User: The target is a bacterial phasin family protein: MAKETNIPPFMEEGFSSFKQFKFPGADMETLLSTYQRNMELMNAAQKTTTETTQTVMDLQKQYFKSLFDQWNDEIKNSFSKAPADQRTAHQAEAAKAAVDQTIKHVRDVNAIIAKSNETIIESMQKHFKESLSESPDLAKKSKDKR

The starting minibinder is: NQKKQMEKLQKIMEMQQELAAANKKATDLADKLAKVADDDDEDDKPRNYPKKVALIMKLLSTFSHNYVVYKGDFRELEELKSQ

How does it sit?

Advisor: Two binder helices lie along the target's helices. The first runs from Q5, against target Y35 and M39, to L33, against target V99 and I103, with Q16 hydrogen-bonding to target T49, S116 and N117. The second supplies mostly nonpolar contacts through L60, F63, Y67, Y70, F74 and L77. All structures and outcomes here are computed, and none is a measurement of binding.

User: Binder L9 touches target L41, and N23 meets target V109 and I113. What does L9Q+N23L do?

Advisor: The predicted effect is strongly negative, and no reliable complex emerges. Glutamine may weaken a greasy contact, but either swap could be responsible.

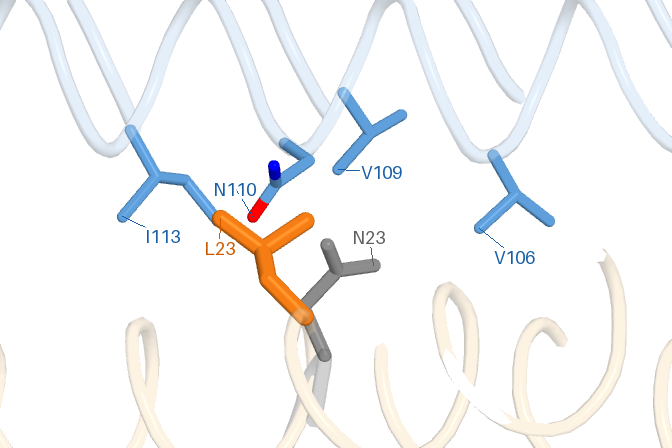
N23L overlaid on the earlier pose near target V109 and I113, with the old side chain gray, the new orange and target residues blue. Only one of the repeated predictions is pictured each time, with dashes for its possible hydrogen bonds; the text follows the consensus of the predictions, so the two can differ.

User: And L9Y+F63L+L80F? Besides L9's contact, binder F63 nestles among target Y63, T102, H105 and V106, and L80 grazes target Q46.

Advisor: Computed binding drops sharply. Y9 adds target M42 and F80 stays peripheral, but L63 loses target Y63 and T102. Leucine probably underfills the ring's space.

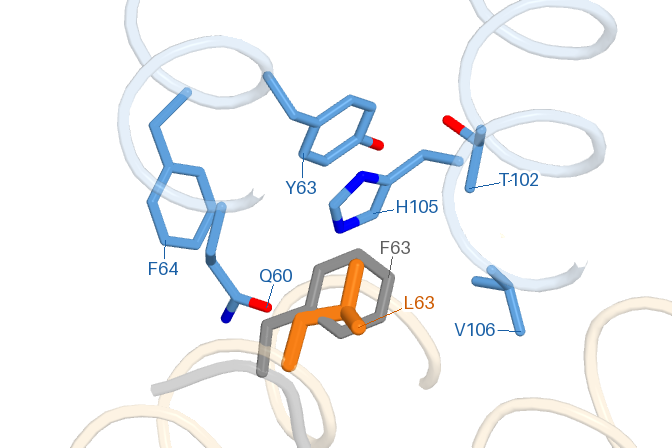
F63L among target Y63, T102, H105 and V106.

User: What about L33Y+I56L+L60F? Binder L33 and I56 share target V99, and L60 meets target Y63 and F64.

Advisor: It ranks far worse, with no dependable placement. The added rings may crowd this nonpolar patch.

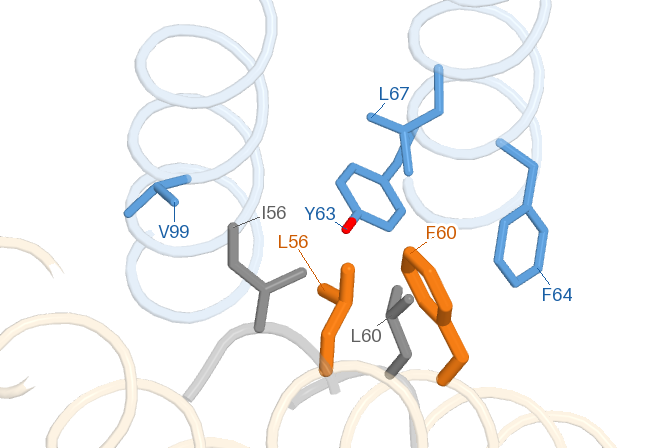
L60F and I56L near target Y63, F64, L67 and V99.

User: Binder Y70 covers target V56 and M57, and L77 covers target T49 and T50. How does Y70H+L77E fare?

Advisor: It is expected to be a much weaker binder, and its pose is uncertain. Histidine offers less nonpolar surface, and burying glutamate is probably costly.

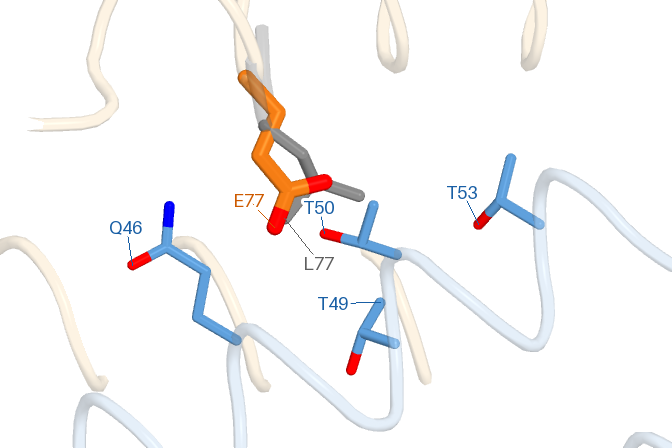
L77E overlaid on the earlier pose by target Q46, T49 and T50.

User: Consider A26V+S64Q. Binder A26 touches target V106, and S64 skims target Q60.

Advisor: Predicted binding is far worse. Both positions keep their partners, but binder N23, L59 and F74 lose target V109, T102 and T53, respectively. Valine's bulk may nudge the helices apart.

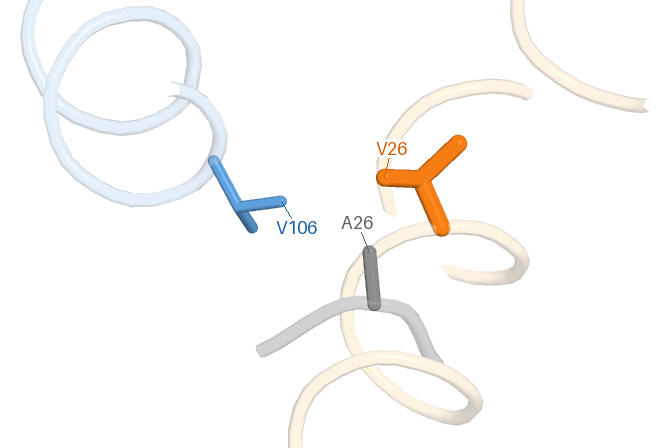
A26V beside target V106.

User: Binder A30 also touches target V106, while K71 brushes target M57. What of A30M+K71M?

Advisor: Computed binding goes down. M30 adds target I103 and M71 stays marginal, but binder A26 loses target V106 and L59 loses target T102. The longer residue at 30 may displace its neighbours.

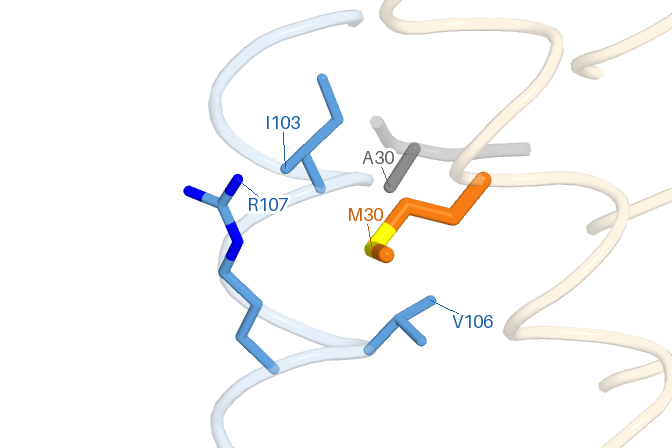
A30M near target I103, V106 and R107.

User: And I12M+Y67S+L77F? Binder I12 rests on target A45 and Q46, Y67 on target M57 and Q60, and L77 on target T49 and T50.

Advisor: This variant ranks much worse and has no convincing pose. Losing the ring at 67 is one plausible cause.

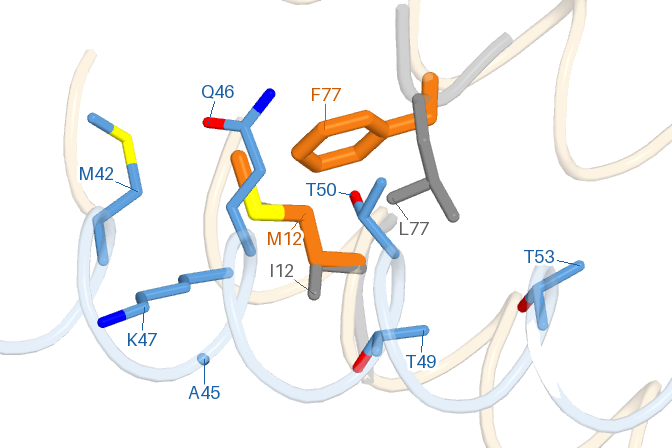
L77F and I12M overlaid on the earlier pose near target A45, Q46, T49 and T50.

User: Binder L19 contacts target T52, and A34 just reaches target I103 and R107. What does L19I+A34M give?

Advisor: A large negative effect is predicted, with the placement unresolved. Isoleucine branches near the backbone and suits helices less than leucine, which may contribute.

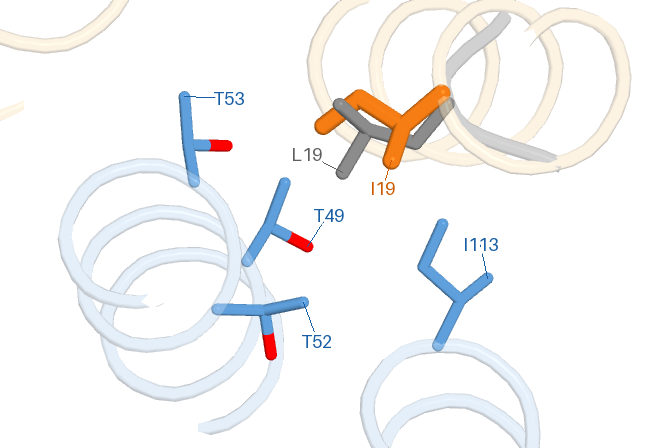
L19I overlaid on the earlier pose by target T49, T52, T53 and I113.

User: Binder A26 and F63 both touch target V106. How about A26V+F63H?

Advisor: It is predicted to bind far worse, without a credible pose. Histidine may be too polar for this site, though A26V has already appeared in a losing variant.

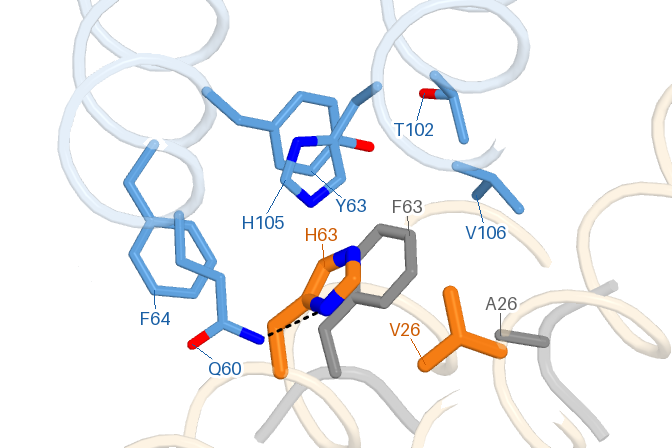
F63H and A26V near target Y63, T102, H105 and V106.

User: What about A20K+A37L+L59M? Binder A20 grazes target I113, A37 grazes target V99, and L59 leans on target T102.

Advisor: Computed binding falls steeply. K20 remains peripheral, L37 engages target V99 and M59 keeps target T102. Binder Q16 loses its hydrogen bond to target N117, but K8 gains one to target Q46, so the contacts don't clearly explain the drop.

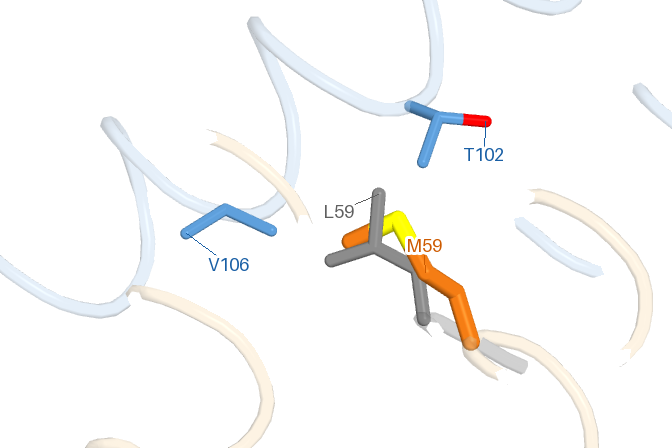
L59M beside target T102 and V106.

User: Consider L33F+K71R+F74Y. Binder L33 meets target V99 and I103, K71 brushes target M57, and F74 covers target T50, T53 and Q54.

Advisor: A much weaker binder is expected, and no pose is trustworthy. A ring at 33 is again suspect, though not isolated.

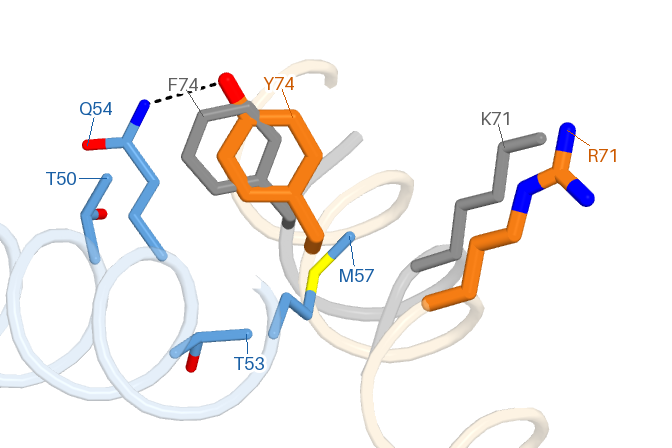
F74Y and K71R near target T50, T53, Q54 and M57.

User: And Y70T+K81Y? Binder Y70 lies over target V56 and M57, and K81 skims target Q46.

Advisor: It ranks far worse, with no settled pose. Threonine probably cannot cover that hydrophobic pair as tyrosine does.

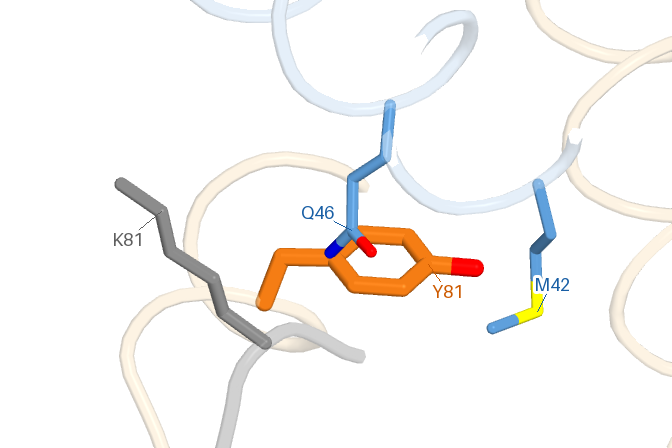
K81Y overlaid on the earlier pose near target M42 and Q46.

User: What does Q2N+T27V+A34E do? Binder Q2 lightly contacts target L31, T27 target V106 and N110, and A34 target I103 and R107.

Advisor: The predicted effect is positive, making this the best design so far. V27 settles against target V106 and N110, while E34 meets target I103 and forms a salt bridge with target R107. N2 stays marginal. Added nonpolar surface and charge pairing could both help, but their shares are unknown.

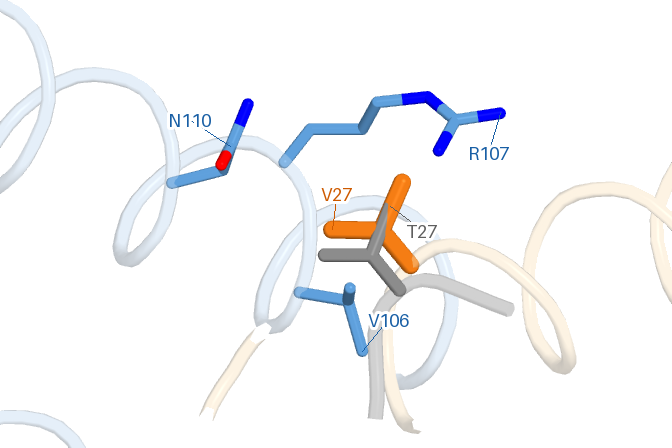
T27V beside target V106, R107 and N110.

User: From that design, what about V27A+Y67N+K71F? Binder V27 touches target V106 and N110, Y67 covers target M57 and Q60, and K71 brushes target M57.

Advisor: It is predicted to bind worse. A27 only grazes target V106. N67 hydrogen-bonds to target Q60 but leaves target M57, which F71 hardly reaches. The new bond probably cannot repay the lost packing.

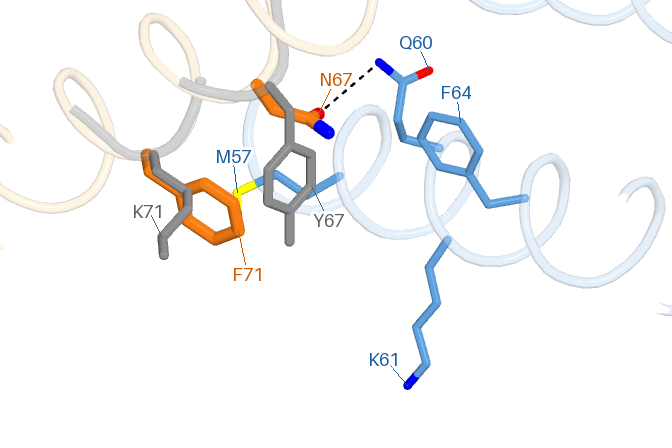
Y67N and K71F near target M57, Q60, K61 and F64.

User: And L19V+N23V? Binder L19 now loosely touches target T49, T52, T53 and I113, and N23 rests on target I113.

Advisor: Computed binding goes down. V19 engages target I113 and V23 meets target V109 and N110, but binder Q16 loses its hydrogen bond to target T49. The branched valines may shift the helix.

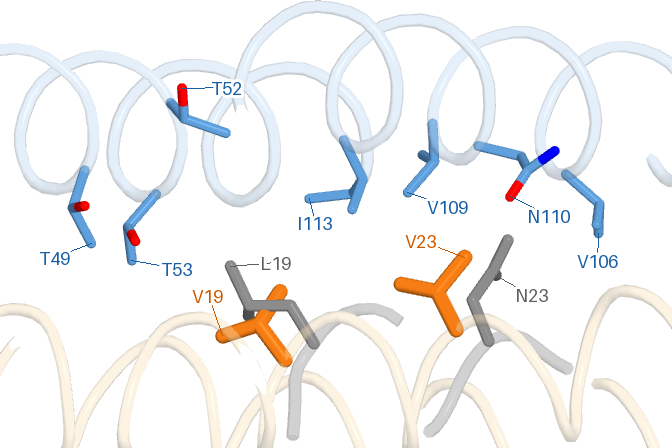
N23V and L19V near target T49, V109, N110 and I113.

User: How does I12V+L33F fare? Binder I12 now contacts target M42, A45, Q46 and T49, and L33 still meets target V99 and I103.

Advisor: It ranks far worse, lacking a reliable pose. Every variant with a ring at 33 fares this way, suggesting crowding, although shortening I12 could also matter.

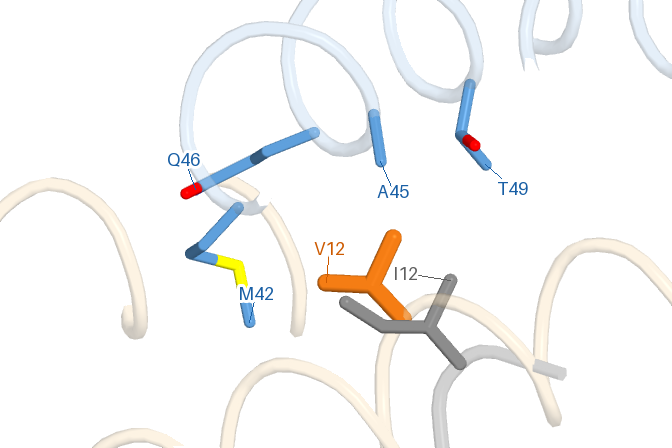
I12V near target M42, A45, Q46 and T49.

User: Binder K8 lies against target M42, and A26 and A30 against target V106. What of K8Y+A26K+A30S?

Advisor: The predicted effect is heavily negative, and the pose is in doubt. Lysine and serine bring bulk or polarity to a close nonpolar contact, a likely mismatch.

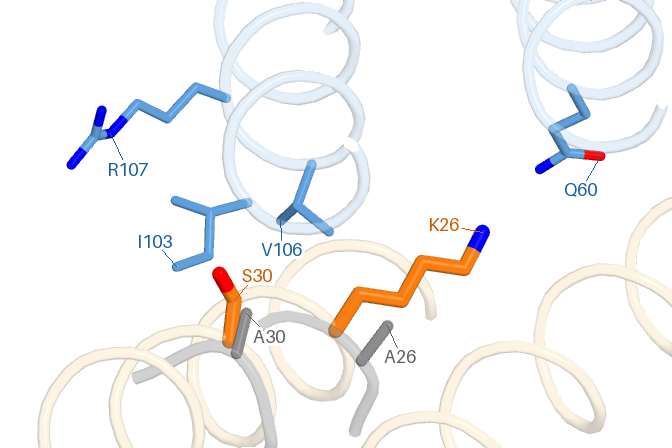
A30S and A26K near target I103, V106 and R107.

User: And M13L+Q16E? Binder M13 touches target I120 and M124, and Q16 hydrogen-bonds to target T49, S116 and N117.

Advisor: This is expected to be a stronger binder, and it becomes the best design so far. L13 meets target I7, F15 and M124. E16 keeps hydrogen bonds to target T49 and S116 and bonds to the backbone of target N117. Leucine may fit the greasy cluster better, and glutamate is a strong hydrogen-bond acceptor, but neither swap is tested alone.

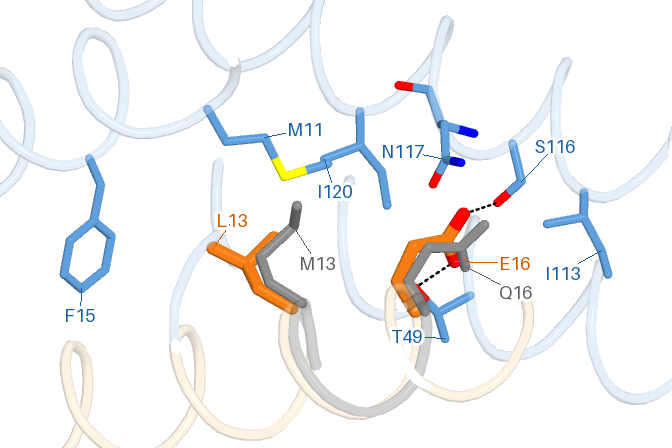
Q16E and M13L near target F15, T49, S116, N117 and I120.

User: Which design is best overall?

Advisor: The one carrying Q2N+M13L+Q16E+T27V+A34E, which ranks far better than the start and has a confidently predicted interface: NNKKQMEKLQKILEMEQELAAANKKAVDLADKLEKVADDDDEDDKPRNYPKKVALIMKLLSTFSHNYVVYKGDFRELEELKSQ

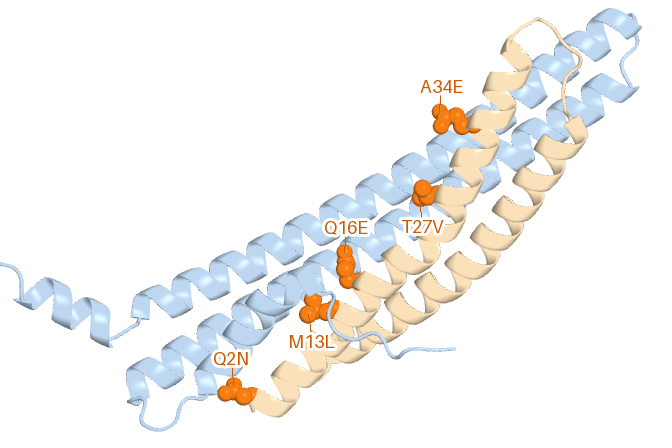
The final complex, with the target pale blue, the binder pale orange and changed side chains as orange spheres.

User: What does this target want from a binder?

Advisor: The predictions favor a long nonpolar face with well-placed polar partners, though combined swaps leave individual preferences tentative. On the binder's first helix, that means aliphatic residues at 9, 12, 13, 19 and 33, and small alanines at 26 and 30 with valine at 27 around target V106. Glutamate at 16 accepts hydrogen bonds from target T49 and S116, and glutamate at 34 pairs with target R107.

On the binder's second helix, they favor keeping L60 against target Y63 and F64, F63 by target T102 and H105, Y67, Y70 and F74 around target M57, and L77 on target T49 and T50.

They disfavor rings at binder 33, extra bulk at 26 or 30, branching near the backbone at 19, and smaller or more polar replacements for the second helix's aromatics.